# Designing a minibinder against an HU family DNA-binding protein

The target, an HU family protein from an uncultured Alistipes species: MKSVIENCIKPLKNDKTMTKDELATKVAQKCGLSHSDALRAIEGMMTVMSGAFSSGENIYLRGFGTFKIVLRQAKNGRDISRNQEVSIPEHHAVKFIPCSRLKERVRKSNRCQH

The starting design, an 85-residue minibinder: GKKVFSEDEEDDADFAIFINNEIIAKAARKGDEKIVEEAYQRLKEIAKNFPKNARDMAEHYREDYDGLARKYFDKLLEFAKEVEQ

The two are predicted to dock like this:
């Protein structure tokens, strides 16, 4: 049981994925903050952003990108198992749109790696 | 000729592109094509200097809208592609 779980998470530990805790460490170093202060600011940001998204608000971050609330239109679909038309109601979603400078920076980095 | 824009100028253009696409989306939902057309004309002016930025944003918007809004996002997309050529 333990070895199965360890094998399932092993790729994630070696993957290029930064956790919130690791992000807080880097923010603390860059801004001259304690780790606890940086973590608290990040958690506060997440809370404020979640509230904004829940109220239909976009978050525009100049030089970085936009968290945009999109309203998916109501439509009719087909329930394949029942061969019946179903109604898919109107709903909200959040998407992130990088600014052009960020998009190009990421694109150039990928071209330099194999 | 070909102008070189500062990061601030490009960031300003990106914001103007975002705001006017939002105006199109909201006004189109209300059926106010006059407001949609006015925002589209502003987007065309911006796209003359920032066609790639305008094209990229129009592609995102057309994915999520239909009807009048999508018609205008498609118009902007085609205009920006012409300017890029």
């Amino acid at each position: 049981m333990k070895s199965v779980i360890e094998n399932c998470i092993k790729p994630l530990k070696n993957d290029k994925t930064m956790t919130k805790d690791e992000l807080a460490t880097k923010v603390a170093q860059k801004c001259g903050l304690s780790h606890s202060d940086a973590l608290r600011a990040i958690e506060g940001m997440m809370t404020v952003m979640s509230g904004a998204f829940s109220s239909g608000e976009n978050i525009y971050l100049r030089g970085f990108g936009t968290f945009k609330i999109v309203l998916r239109q109501a439509k009719n679909g087909r329930d394949i198992s029942r061969n019946q038309e179903v109604s898919i109601p109107e709903h909200h979603a959040v998407k992130f749109i990088p600014c052009s400078r960020l998009k190009e920076r990421v694109r150039k980095s990928n071209r330099c790696q194999h | 000729g070909k102008k070189v824009f500062s990061e601030d100028e490009e960031d300003d253009a990106d914001f103007a592109i975002f705001i006017n696409n939002e105006i199109i989306a909201k006004a189109a939902r209300k059926g106010d094509e006059k407001i949609v057309e006015e925002a589209y004309q502003r987007l065309k002016e911006i796209a003359k200097n920032f066609p790639k930025n305008a094209r990229d944003m129009a592609e995102h918007y057309r994915e999520d809208y239909d009807g009048l809004a999508r018609k205008y996002f498609d118009k902007l997309l085609e205009f920006a592609k012409e300017v890029e050529q």

The target's site spans strands (including Tyr60, Lys68, Lys95 and Ile97), loops (including Asn58 and Arg62) and a helical stretch from Ser100 to Glu104. The binder meets it with helix 1, helix 3 and the following loop.

Every complex here is a computed model, so structures and binding outcomes are predictions rather than measurements. Each design is compared with the working design, the best one up to that point.

## F18Y

Q: What does a hydroxyl on the binder's Phe18, in helix 1, do?

A: The design is predicted to bind more tightly and becomes the working design. Phe18 rests against target Asn58, Tyr60 and Thr66. Tyrosine keeps the packing with Tyr60 and Thr66 and hydrogen-bonds to Asn58, probably a better match for that polar side chain.

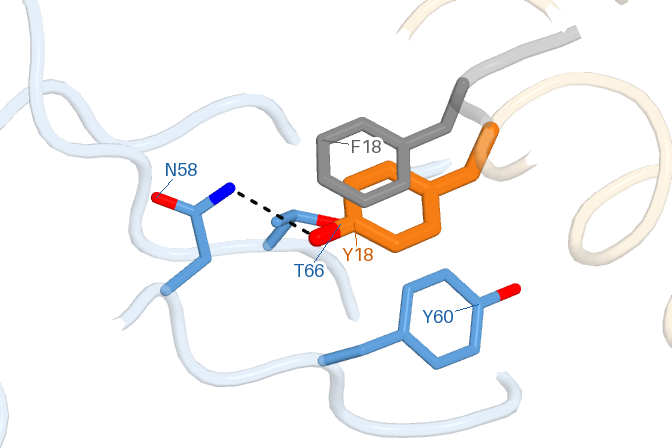
F18Y beside target Asn58, Tyr60 and Thr66, with the old side chain gray, the new one orange and target residues blue. In every panel, a dashed line is a polar contact in that particular model; the text counts only contacts that most of the models share.

## D8E

Q: What happens when Asp8 in helix 1 is lengthened to glutamate?

A: Predicted binding is about the same, and Asp8 stays. The backbone hydrogen bond to target Arg62 survives, while the salt bridge disappears at little apparent cost.

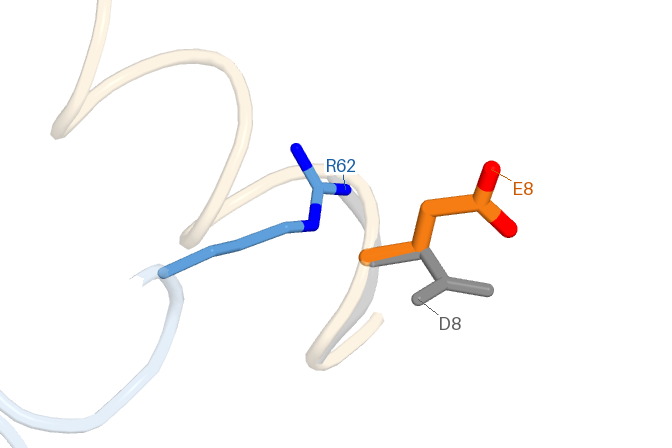
D8E near target Arg62.

## F15L

Q: How does leucine compare with Phe15 in helix 1?

A: It is predicted to bind about as tightly, so Phe15 remains. Both lie against target Tyr60 and make a backbone hydrogen bond to it, suggesting that a ring is optional.

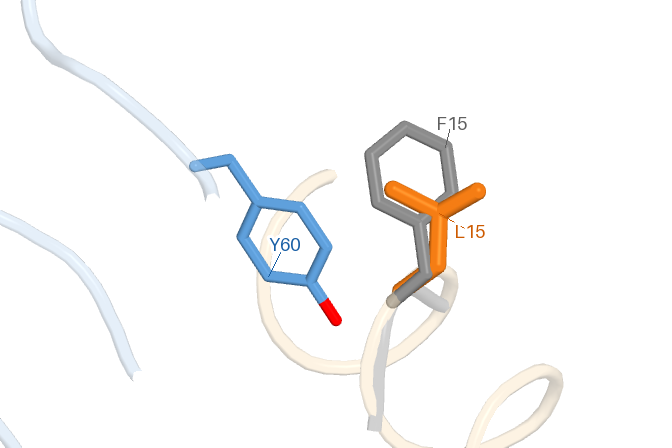
F15L beside target Tyr60.

## D56E

Q: Does acid length matter at Asp56 in helix 3?

A: Predicted binding hardly changes, and the substitution is dropped. Glutamate still hydrogen-bonds to target Ser100 but touches Lys103 without the former salt bridge. A new bridge from binder Lys52 to target Glu104 may compensate.

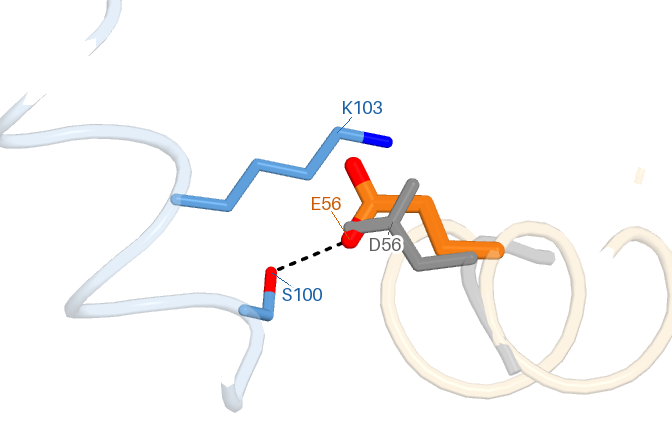
D56E with target Ser100 and Lys103.

## Y61Q and D64N

Q: What if amides replace Tyr61 and Asp64 in helix 3?

A: The design is predicted to bind more weakly and is set aside. Tyr61 had leaned on target Lys68, while Asp64 touched Val70 and formed salt bridges with Arg72 and Lys95. The new complex is too uncertain to interpret, and either substitution could be responsible.

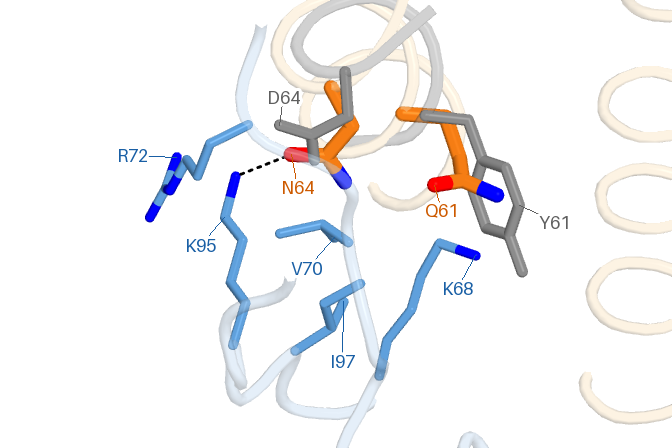
Y61Q and D64N near target Lys68, Val70, Arg72, Lys95 and Ile97.

## E7K and D11Y

Q: What follows when these helix 1 acids become lysine and tyrosine?

A: Tighter binding is predicted, and both substitutions are kept. Lys7 touches target Arg101, as Glu7 did. Tyr11 gives up aspartate's salt bridges to target Arg62 and Arg101 but lies against both arginines and Gly63. A broad ring may suit their flat charged groups, though the pair shares the credit.

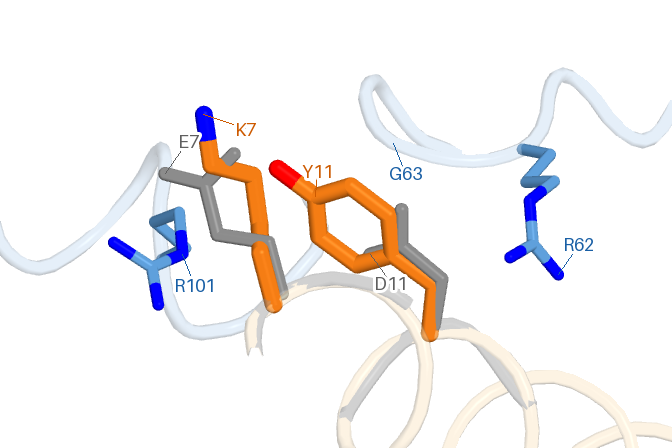
E7K and D11Y with target Arg62, Gly63 and Arg101.

## H60P

Q: How does proline fare in place of His60 in helix 3?

A: This design is predicted to bind more tightly and takes over as the working design. Proline stops packing against target Lys95 but retains the backbone hydrogen bond to it and the contact with Ile97. Binder Tyr61 replaces Met57 against Ile97, and binder Glu59 gains a salt bridge to target Lys103. Proline often disrupts helices, but here it may settle its neighbours favorably.

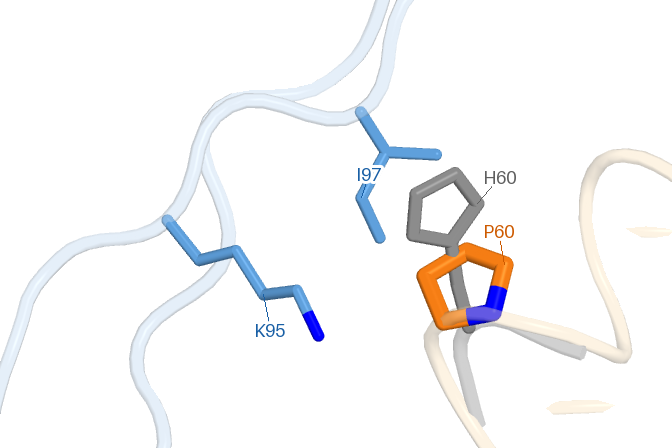
H60P beside target Lys95 and Ile97.

## F15Y and D56N

Q: What comes of adding a hydroxyl at 15 and removing the charge at 56?

A: Predicted binding is much weaker, and neither is kept. Tyr15 contacts target Tyr60 as before. Asn56 gains a hydrogen bond to target Glu104 but loses the salt bridge to Lys103, and binder Lys52 loses its bridge to Glu104. The lost charge pairs may matter, but Tyr15 could also contribute.

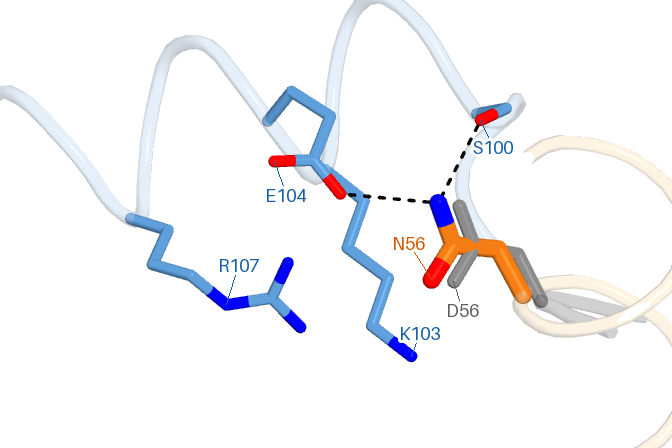
D56N among target Ser100, Lys103, Glu104 and Arg107.

## D8E and K52E

Q: What if D8E returns alongside a charge reversal at Lys52 in helix 3?

A: The pair is predicted to bind far more weakly and is discarded, with no reliable model of its contacts. Since D8E alone was neutral in an earlier design, suspicion falls on Glu52, which could repel Lys52's former partner, target Glu104.

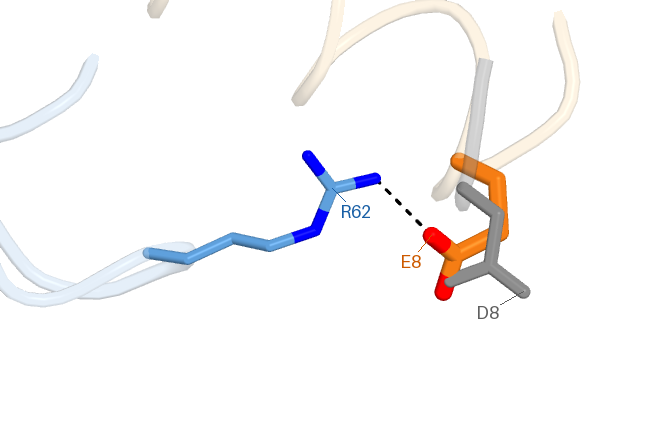
D8E next to target Arg62.

## F15V

Q: What does valine do at position 15?

A: Much weaker binding is predicted, so Phe15 stays. The contacts with target Tyr60 persist and do not explain the drop. Unlike leucine, valine is short and branches next to the backbone, so it may fill the space poorly or destabilize the helix.

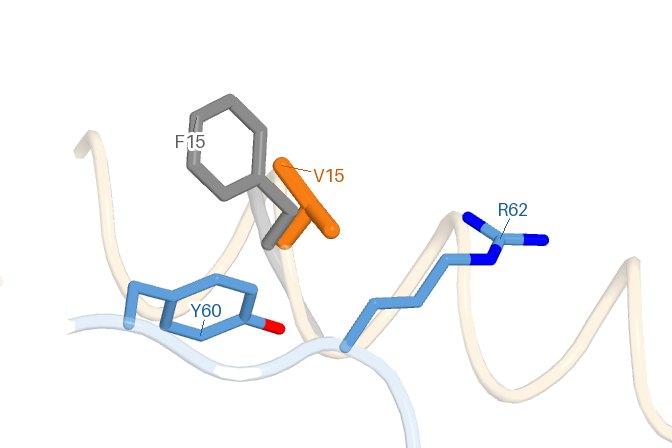
F15V near target Tyr60 and Arg62.

## Y11L

Q: How does leucine compare with Tyr11?

A: It is predicted to bind more weakly, and tyrosine remains. Leucine touches target Arg62 and Gly63 but misses Arg101, suggesting that the ring's reach matters.

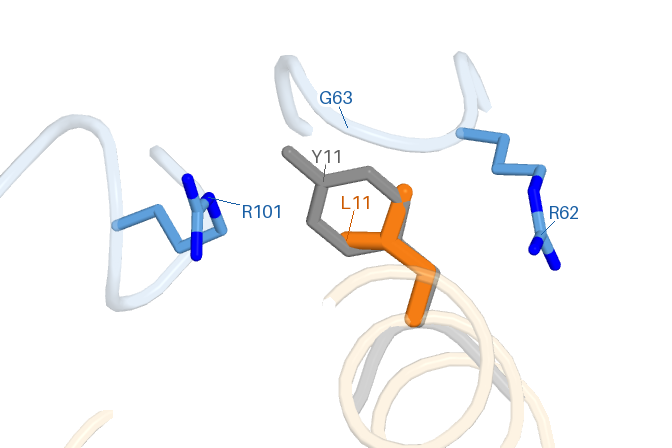
Y11L with target Arg62, Gly63 and Arg101.

## D14R

Q: What happens when Asp14 in helix 1 becomes arginine?

A: Predicted binding is far weaker, and Asp14 is retained. It only grazes target Tyr60 and Cys99, and the new complex cannot be placed reliably. A bulky positive residue may crowd this spot or be repelled by the basic site.

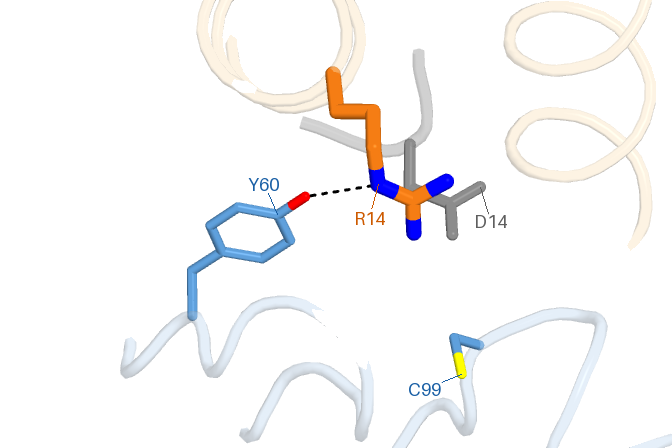
D14R near target Tyr60 and Cys99.

## F15M and D64Q

Q: What about methionine at 15 with glutamine at 64?

A: The design is predicted to bind much more weakly and is dropped, its docking uncertain. Glutamine cannot form Asp64's salt bridges to target Arg72 and Lys95, a plausible cause, but replacing Phe15 beside target Tyr60 may also count.

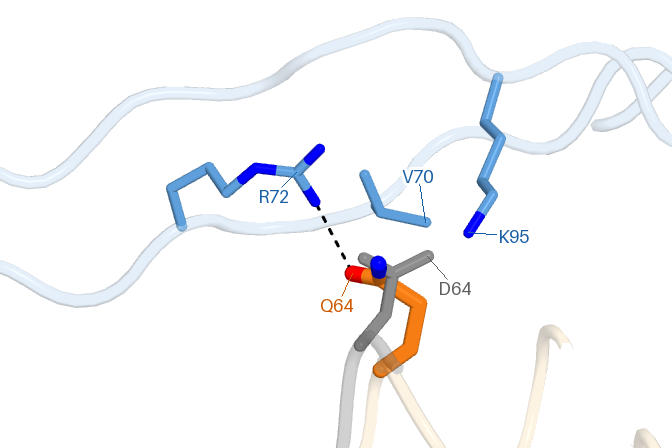
D64Q with target Val70, Arg72 and Lys95.

## D66S and K71E

Q: What results from changing Asp66 in the loop and Lys71 in helix 4?

A: The pair is predicted to bind more tightly and joins the working design. Ser66 hydrogen-bonds to target Gln73 as aspartate did, and neither residue at 71 has a steady target contact. Binder Met57 regains target Ile97, but the contacts explain little and cannot divide the credit.

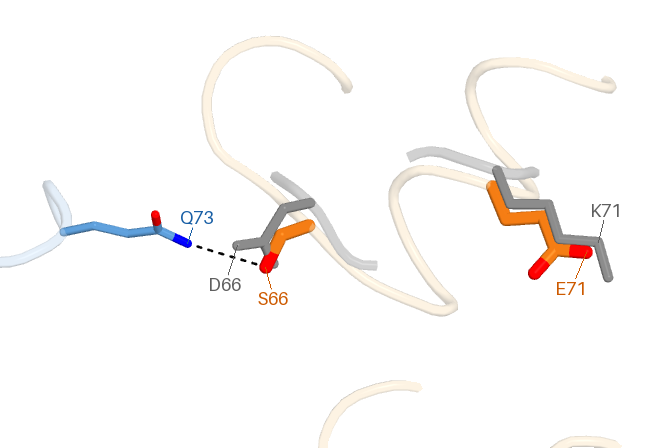
D66S and K71E, with target Gln73.

## E22D

Q: What does shortening Glu22 in helix 1 do?

A: Far weaker binding is predicted, so Glu22 stays. Aspartate keeps the salt bridge to target Lys68 but loses the hydrogen bond to Asn58, and binder Met57 leaves target Ile97. Glutamate's length seems necessary to reach both partners.

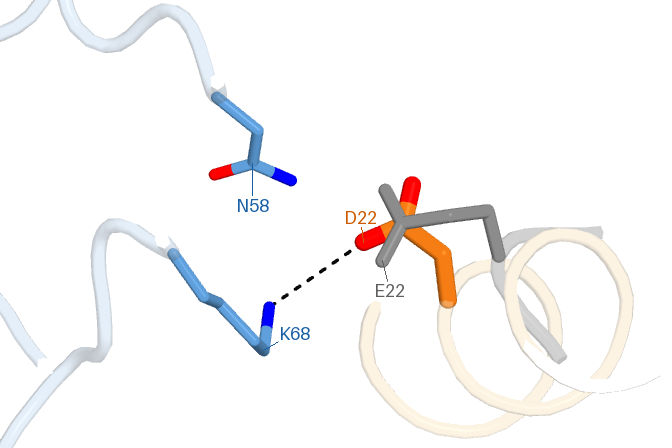
E22D with target Asn58 and Lys68.

## Y11I

Q: How does isoleucine fare at position 11?

A: It is predicted to bind much more weakly and is not adopted. Like leucine, it misses target Arg101, and binder Asp8 also loses its salt bridge to target Arg62. Branching near the backbone may add to the cost.

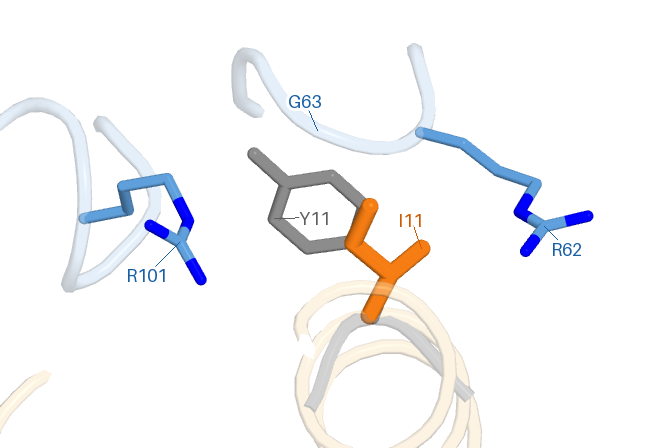
Y11I with target Arg62, Gly63 and Arg101.

## E10Y

Q: What if Glu10 in helix 1 becomes tyrosine?

A: Predicted binding weakens sharply, and Glu10 remains. Tyrosine trades the salt bridge with target Arg101 for packing and a hydrogen bond to its backbone. Binder Lys7, Lys52 and Asn53 also lose contacts, suggesting that the ring disturbs the surrounding fit.

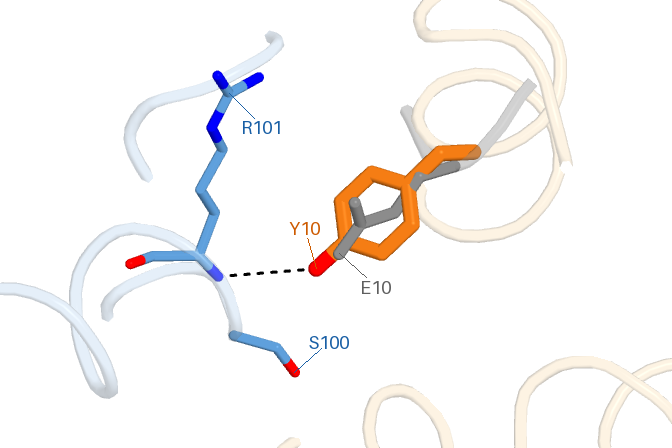
E10Y near target Ser100 and Arg101.

## Y18M and K52L

Q: What happens with nonpolar chains at 18 and 52?

A: The design is predicted to bind far more weakly and is set aside. Met18 keeps target Tyr60 but loses Asn58 and Thr66. Leu52 gives up the salt bridge to target Glu104 and only brushes Ser100. Either loss could contribute.

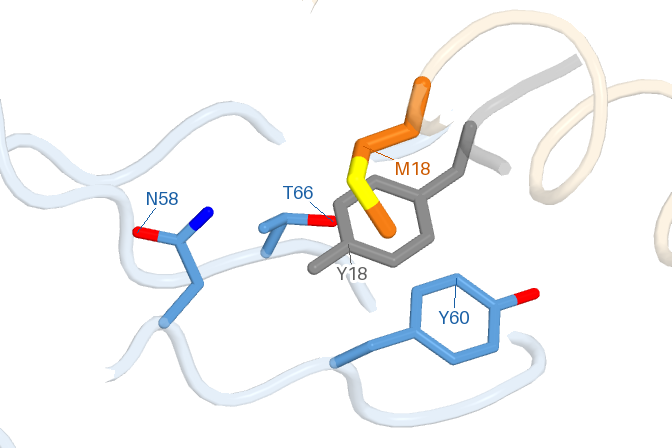
Y18M with target Asn58, Tyr60 and Thr66.

## Y65M

Q: How does methionine compare with Tyr65 in the loop?

A: Weaker binding is predicted, and Tyr65 stays. Tyrosine lies along target Lys68 and hydrogen-bonds to it, whereas methionine merely skims Gln73. Binder Met57 and Glu59 also lose contacts, so tyrosine may help seat helix 3.

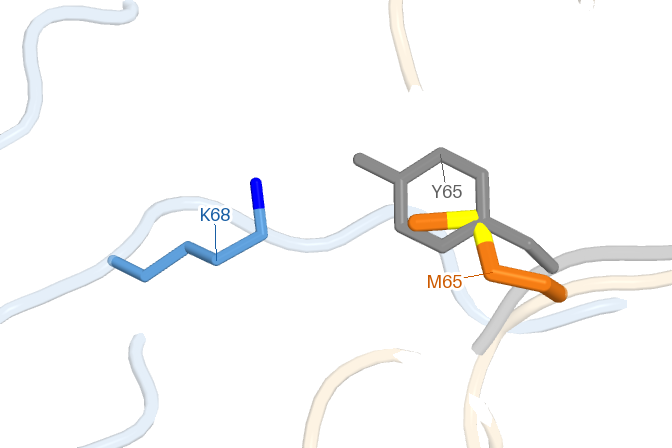
Y65M near target Lys68.

## What the target wants

The best design carries E7K, D11Y, F18Y, H60P, D66S and K71E. It has a confidently modelled interface and is predicted to bind far more tightly than the start.

Its sequence: GKKVFSKDEEYDADFAIYINNEIIAKAARKGDEKIVEEAYQRLKEIAKNFPKNARDMAEPYREDYSGLAREYFDKLLEFAKEVEQ

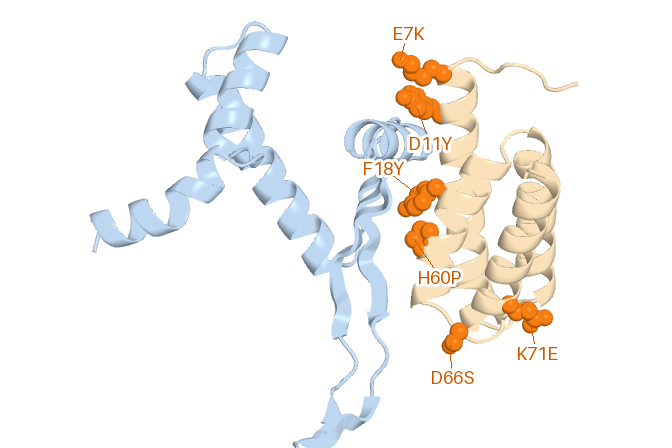
The final complex, with the target pale blue, the binder pale orange and side chains that differ from the start as orange spheres.

On helix 1, the predictions favor tyrosine at 11, spanning target Arg62 and Arg101, and at 18, hydrogen-bonding to target Asn58. Position 15 suits phenylalanine or leucine against target Tyr60. Glu10 should pair with target Arg101, and Glu22 with both Asn58 and Lys68.

On helix 3 and its loop, they favor Pro60 against target Ile97 and Tyr65 against target Lys68. They also support an acid at 56 and, on evidence from paired substitutions, keeping Lys52 opposite target Glu104 and Asp64 by target Arg72 and Lys95.

The predictions argue against aliphatic chains at 11, valine at 15, arginine at 14, tyrosine at 10 and a shorter acid at 22. This basic surface appears to want well-placed acids together with rings that reach its long side chains.